A tryptophan on a loop, in the company of hydrophobic side chains from strands and helices, is the most distinctive residue at this site on the Stress responsive A/B Barrel Domain protein. A nanobody against the site was varied in steps, each compared with the best design so far, called the baseline. Nothing here was measured, and every structure and outcome is a prediction.

Target sequence: MTEQTRRSFLGRLAKGAALGGLLLLPGQPASAGSAKKGFIHQVYFWLRKPENEQDKARLLEGLRMLSKVKTIREYHIGVPAGATRDVVDASYAISWMLVFKDKAAQDAYQVDPIHLKFVEEYSALWSKVVVYDSIAVE

Starting nanobody: EVQLVESGGRLVRTGGSLRLSCAASGSIIIDRAVGWFRQAPGKEREVVALISGSGAITWHADFVKGRFTISRDNAKNTVYLQMNSLKPEDTAVYYCAAFDIGGLQLYWGQGTQVTVSS

Co-folded model of the target and the binder:
Amino acid sequence: MTEQTRRSFLGRLAKGAALGGLLLLPGQPASAGSAKKGFIHQVYFWLRKPENEQDKARLLEGLRMLSKVKTIREYHIGVPAGATRDVVDASYAISWMLVFKDKAAQDAYQVDPIHLKFVEEYSALWSKVVVYDSIAVE
Amino acid sequence: EVQLVESGGRLVRTGGSLRLSCAASGSIIIDRAVGWFRQAPGKEREVVALISGSGAITWHADFVKGRFTISRDNAKNTVYLQMNSLKPEDTAVYYCAAFDIGGLQLYWGQGTQVTVSS
């Protein structure tokens, strides 16, 4: 319900009359830059051989290499967390979540040679991949 | 199910120019990254240039920077490689392929031969 909180920008204000003229000057917080809303790229992999631990380890190795692409703001490499509720899809083997500054940064990731190398060397490991791309509304 | 077809390769002199085309049947390159690659005799295939699905972001290998330019015309479903200041070292078969996290979306075809004579 309550999303109406806003940072306000105000000048410094002093109310030191009760303190005998001592002036306390509240500073405006300096924000070095507001965080921009992000572009989220979420990927889920299903292995061709779901029970093959060596293939899973190879995919993780490839993702660690892929995480070095410079336009990635944040990343997460994961596995299903173990929940069994009907709304939880735990059928994937590995999840790969990326946060980018914007769509242009995601485009740059797509054409980074590291990304191409990952696709060329590791794509035989999975039988299915699903991608959810989203942009912030808040 | 989907094919990319390379064309435009021919014999040119050192210092010459050439434009290669990569045409797609169907929608394979819509919103997908596309790359130009080359393979010289006795060498491994190497990436030359990459372009994002929108065409706004490109990458070029250092050995072609300033000489080659990748571009695309999404209305024509075609990706191009403009090659200027050609050198004998650019002699190779040139290939294009679309790709994304799902893998390479096309099989390597016959490519198009570029031969640069001194």

In the starting model, the binder's framework residues Phe37 and Val47 gathered around target Leu116, together with Leu50 of CDR2 and Phe99 of CDR3. CDR2 also lay against the target's helical residues Asp107, Ala108, Val111 and Pro113.

Step 1 changed binder Phe99 to Trp and was predicted to weaken binding. Both rings rested against target His115 and Leu116, but with tryptophan the nanobody shifted. The larger ring gained no partner and may have fitted this helix less comfortably.

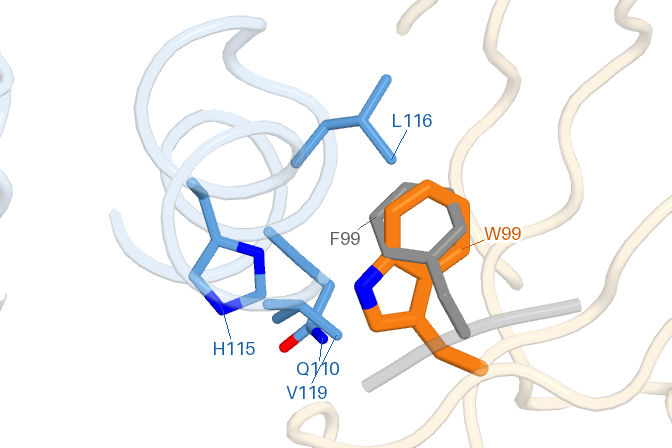
Phe99 to Trp beside target Gln110, His115, Leu116 and Val119, with the old side chain gray, the new one orange and target residues blue. Here and below, any dashes link polar atoms that lie close in one sampled model; some don't hold up in repeat predictions, and the text doesn't count them.

Step 2 combined Ser54 to Gly and Trp59 to Phe in CDR2 with Gly103 to Leu in CDR3, and was computed to be unfavorable. Position 54 lost a faint contact with target Asp107, while Phe59 still met target Pro113. Position 103 exchanged light contacts with target Val119 and Ser123 for a backbone hydrogen bond with Trp126, the loop tryptophan. The pose also moved, and no single replacement could be blamed.

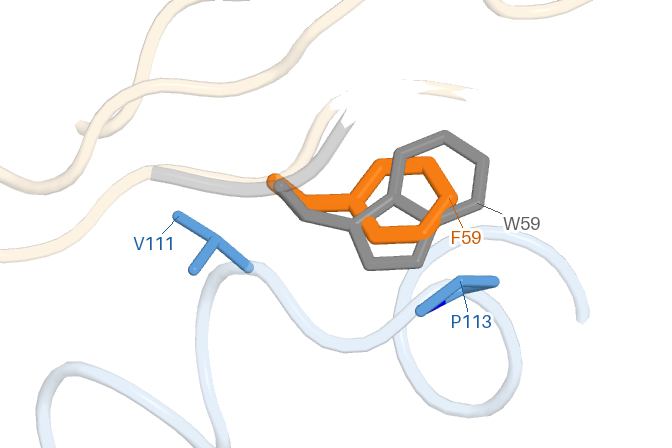
Trp59 to Phe, with target Val111 and Pro113.

In step 3, Ser52 to Thr in CDR2, with Asp100 to Lys and Leu104 to Arg in CDR3, was expected to reduce affinity greatly. In a shifted pose, Thr52 reached target Val111 as well as Asp107, but binder Ile57 lost Val111. Lys100 found no lasting partner, and Arg104 only grazed target Ser123, Trp126 and Val129. Two new positive charges may have suited this largely hydrophobic surface poorly, despite contacts gained elsewhere.

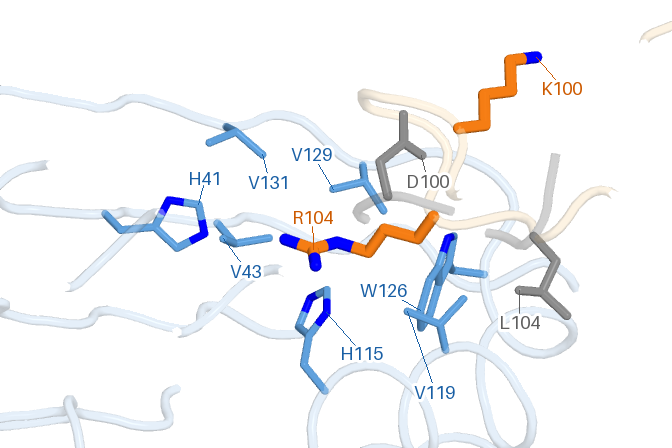
Leu104 to Arg and Asp100 to Lys near target His115, Trp126 and Val129, with the old binder laid onto the new pose.

Step 4, Phe99 to Thr, was computed to be strongly unfavorable. The phenyl ring had covered target His115 and Leu116, whereas threonine made no stable contact and the nanobody moved. A short, polar side chain probably could not span the gap to the helix.

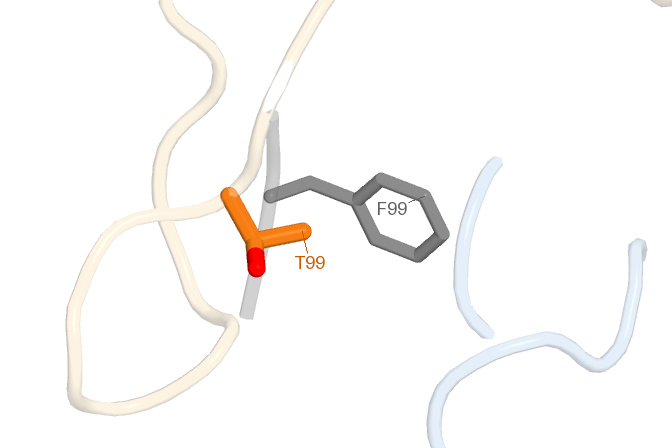
Phe99 to Thr, with the old binder laid onto the new pose and no target residue near enough to draw.

Step 5 changed Ile101 to Val in CDR3 and was predicted to strengthen binding. Isoleucine had lain against target Phe45 and Phe118, and valine kept neither contact. However, the nanobody settled differently: its Phe99 and Leu106 gained target Val119, and its Leu104 now sat among target Phe45, Phe118, Trp126 and Val129. The benefit plausibly came from this rearrangement, in which one side chain took over a patch from another. The Val101 variant became the baseline.

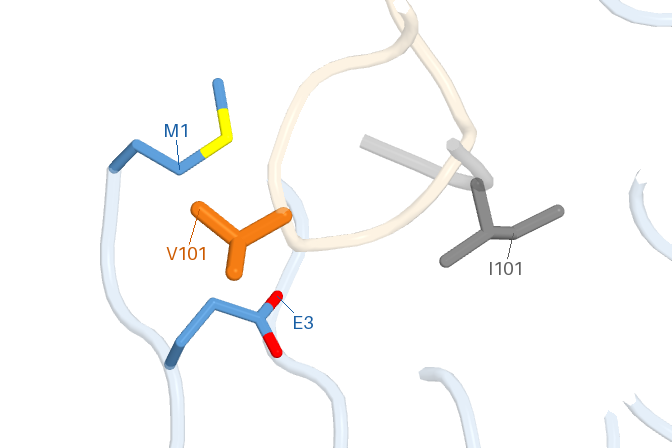
Ile101 to Val, with target Met1 and Glu3 and the old binder laid onto the new pose.

Step 6 paired the reversal, Val101 to Ile, with Leu106 to Phe in CDR3, and was expected to reduce affinity sharply. The restored isoleucine only brushed target His41, Gln110 and Val131. Phe106 added target Leu116 and Glu120 to the existing Val119 contact, but the pose changed and binder Phe99 lost target His115 and Val119. Gains at one position seemingly came at another's expense.

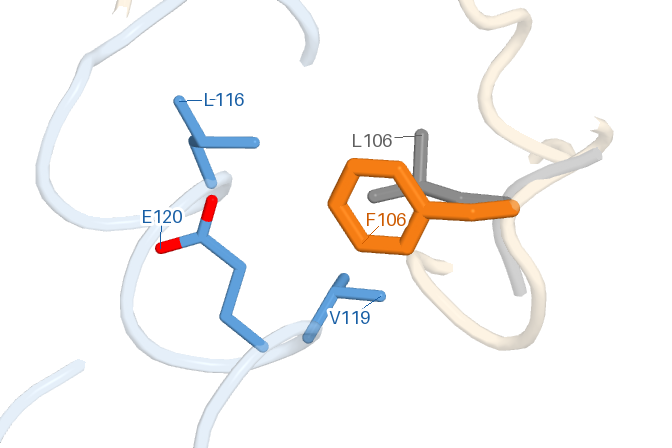
Leu106 to Phe, with target Leu116, Val119 and Glu120.

Asp100 to Tyr and Leu104 to Ile, tried together in step 7, were computed to be unfavorable. Neither residue at position 100 engaged the target consistently. Ile104 retained target Trp126 and Val129 but lost Phe45 and Phe118, suggesting that a side chain branched nearer the backbone reached less far into this hydrophobic pocket.

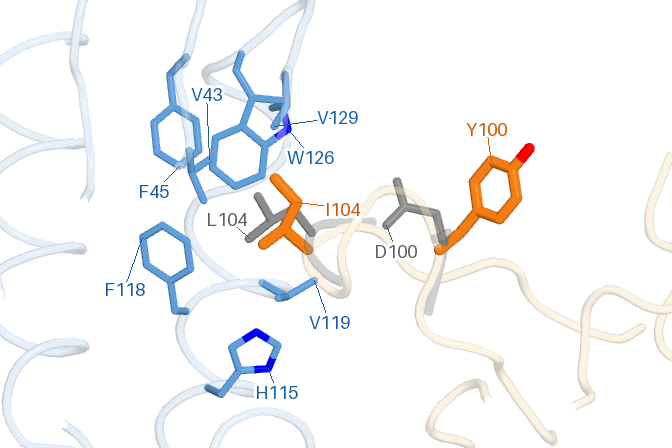
Leu104 to Ile and Asp100 to Tyr, with target Phe45, Phe118, Trp126 and Val129.

Step 8 introduced Ser54 to His and Leu104 to Tyr, which together were expected to enhance affinity. Tyr104 kept all four of leucine's partners and added Val43 and Val131 on the target's strands. It also formed hydrogen bonds to target His41 and Tyr109, plus a backbone hydrogen bond with Trp126. Tyrosine offers a ring for nonpolar walls and a hydroxyl for polar groups among them. Position 54 had no persistent contact before or after, so Tyr104 was the likelier contributor, though this step did not separate the two. Both were carried forward.

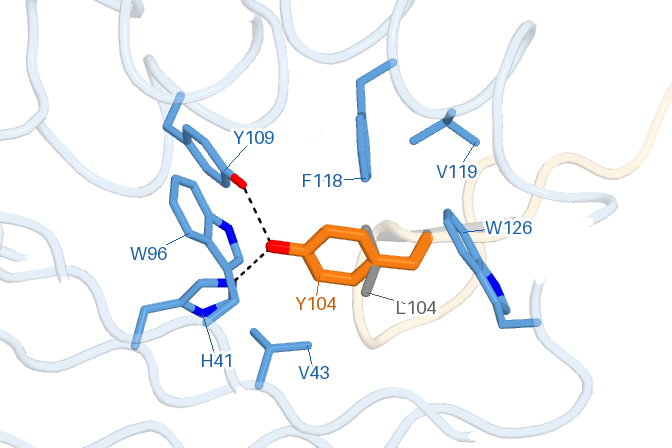
Leu104 to Tyr among target His41, Val43, Tyr109, Phe118 and Trp126.

In step 9, Phe99 to His and Leu106 to Ile were predicted to weaken binding substantially. Ile106 preserved the contact with target Val119. Where Phe99 had pressed against target His115, Leu116 and Val119, histidine merely skimmed Gln110, His115 and Leu116. Taken with the tryptophan and threonine variants, this suggested that position 99 needed both the size and the nonpolar character of phenylalanine.

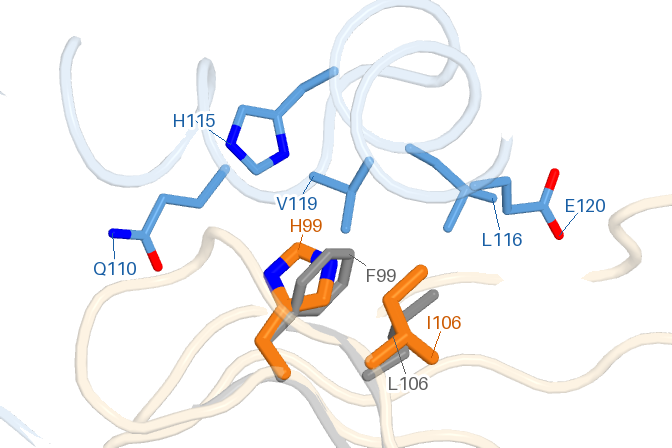
Phe99 to His and Leu106 to Ile, with target Gln110, His115, Leu116 and Val119.

Step 10 made a single replacement, Tyr104 to Ser, which was computed to be highly unfavorable. Serine still touched target Trp126 and Val129, but tyrosine's hydrogen bonds and other pocket contacts disappeared. Binder Gly103 also lost its backbone hydrogen bond with target His115, and Leu106 left target Val119. The tyrosine thus appeared both to fill the pocket and to hold the surrounding CDR3 loop in place.

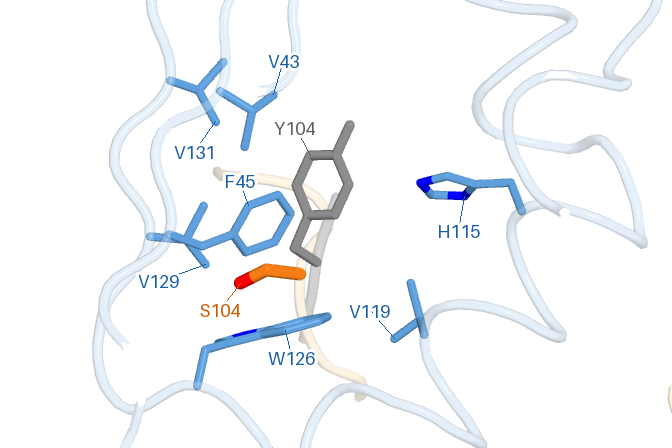
Tyr104 to Ser, with target Val43, Phe45, Trp126 and Val129.

Step 11 brought Leu50 to Tyr and Ser52 to Arg in CDR2, plus Gly102 to Tyr in CDR3, and was expected to reduce affinity markedly. In the baseline, Leu50 had met target Val111 and Leu116, Ser52 had met Asp107, and Gly102 had made only glancing contacts. The variant could not be placed reliably on the target, so its contacts offered no explanation. Crowding by three larger side chains was one possibility.

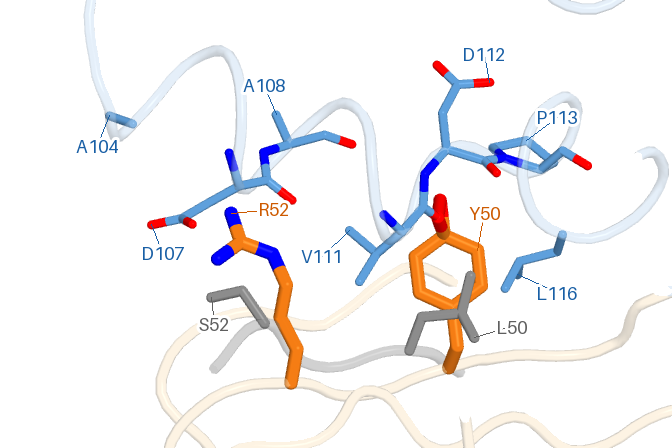
Leu50 to Tyr and Ser52 to Arg, with target Asp107, Val111, Pro113 and Leu116.

Step 12 combined Ile30 to Ser in CDR1 with Val101 to Ser and Gly102 to Thr in CDR3, and was computed to be favorable. Positions 30 and 101 had no firm target contact in either form. Gly102 had hovered near target His41, Gln110 and Val131, whereas Thr102 rested on Val129; meanwhile, binder Ser52 loosened from target Asp107. The new strand contact may have helped, as may the removal of unpartnered hydrophobic side chains. All three replacements entered the baseline.

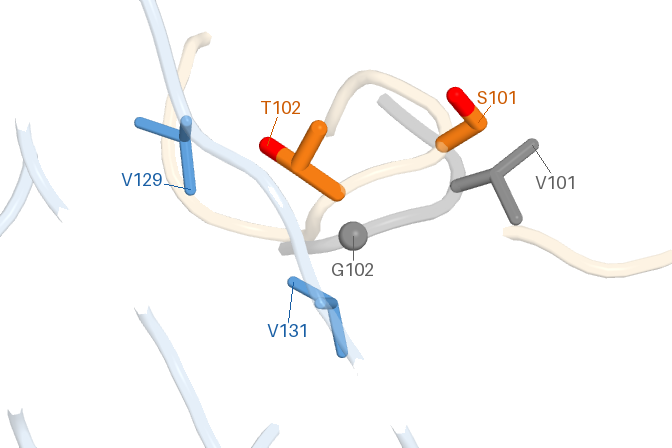
Gly102 to Thr and Val101 to Ser, with target Val129 and Val131.

In step 13, Ile57 to Lys in CDR2 was predicted to leave binding essentially unchanged. Lysine kept target Ala104, Asp107 and Ala108 but lost Val111. Its long hydrocarbon stem could presumably do much of isoleucine's work, and its charge near Asp107 brought no evident net gain. Ile57 stayed.

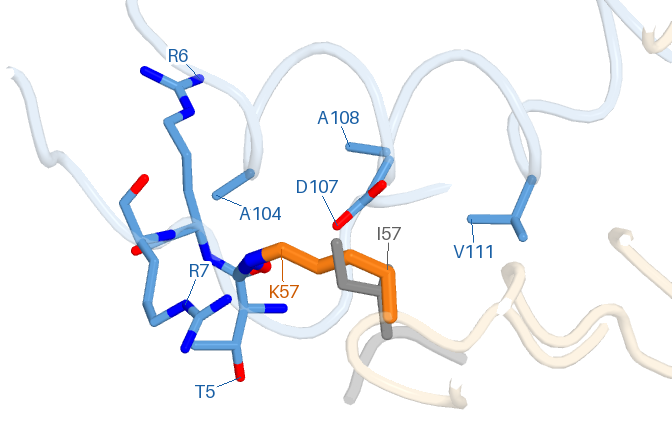
Ile57 to Lys, with target Ala104, Asp107, Ala108 and Val111.

Ser52 to Ile and Tyr104 to Phe, in step 14, were predicted to weaken binding greatly. Phe104 retained the ring's contacts with target Val43, Phe45, Phe118, Trp126 and Val129, but none of the hydrogen bonds. Ile52 pressed on target Asp107, Gln110 and Val111, where serine had made little contact, while binder Leu50 lost target Leu116 and Ile57 lost target Val111. The missing hydroxyl, a disturbed CDR2 or both could have been responsible.

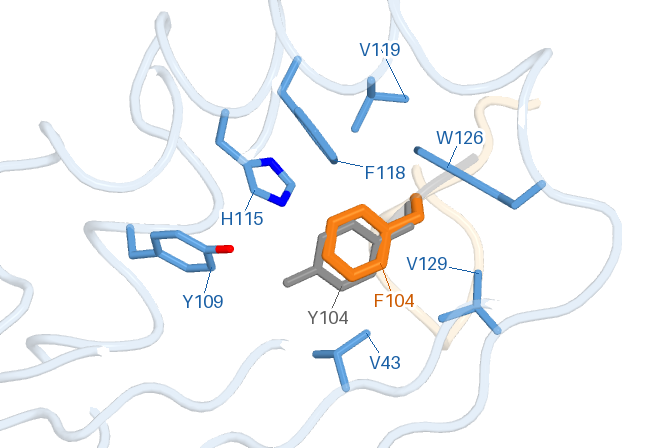
Tyr104 to Phe, with target Val43, Tyr109, Phe118, Trp126 and Val129.

Step 15 joined Ile57 to Tyr in CDR2 with Phe99 to Arg and Gln105 to Tyr in CDR3, and was computed to be very unfavorable. Ile57 and Phe99 had each lain against several helical target residues, while Gln105 had lightly touched Val119, Ser123 and Trp126. No trustworthy arrangement emerged for the variant, leaving the cause uncertain, although every earlier variant lacking Phe99 had also fared worse.

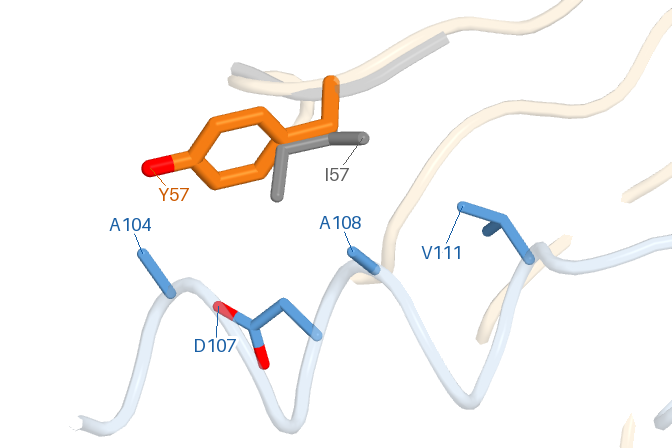
Ile57 to Tyr beside target Ala104, Asp107, Ala108 and Val111, with the variant laid onto the earlier design's pose.

The best design overall was the baseline from step 12, predicted to bind far more strongly than the start. Its net replacements were Ile30 to Ser, Ser54 to His, Ile101 to Ser, Gly102 to Thr and Leu104 to Tyr. In its confidently modelled interface, His54 also formed a hydrogen bond to target Asp107, a contact not seen when the histidine first appeared.

Final nanobody: EVQLVESGGRLVRTGGSLRLSCAASGSIISDRAVGWFRQAPGKEREVVALISGHGAITWHADFVKGRFTISRDNAKNTVYLQMNSLKPEDTAVYYCAAFDSTGYQLYWGQGTQVTVSS

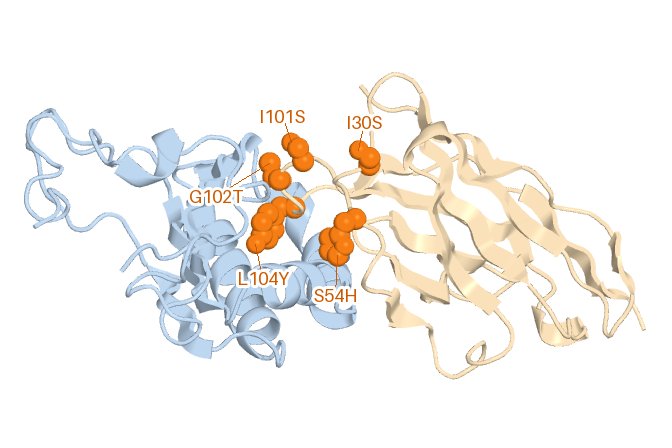
The whole final complex, with the target pale blue, the binder pale orange and side chains that differ from the start as orange spheres.

Against this target, the predictions favor two aromatic anchors in CDR3. Tyrosine at binder position 104 fills the pocket lined by target Val43, Phe45, Phe118, Trp126 and Val129 while hydrogen bonding to His41 and Tyr109. Phenylalanine at position 99 covers target His115, Leu116 and Val119. Hydrophobic binder residues Phe37, Val47, Leu50, Trp59 and Leu106 complete the contact with the helices, and position 57 accepts isoleucine or lysine. Small residues are favored at binder positions 101 to 103. The predictions argue against shrinking position 104 or putting a larger or more polar residue at 99. Less certainly, because they were tried only in combination, they also disfavor bulk at positions 50 and 52, added positive charge in CDR3 and loss of the Tyr104 hydroxyl.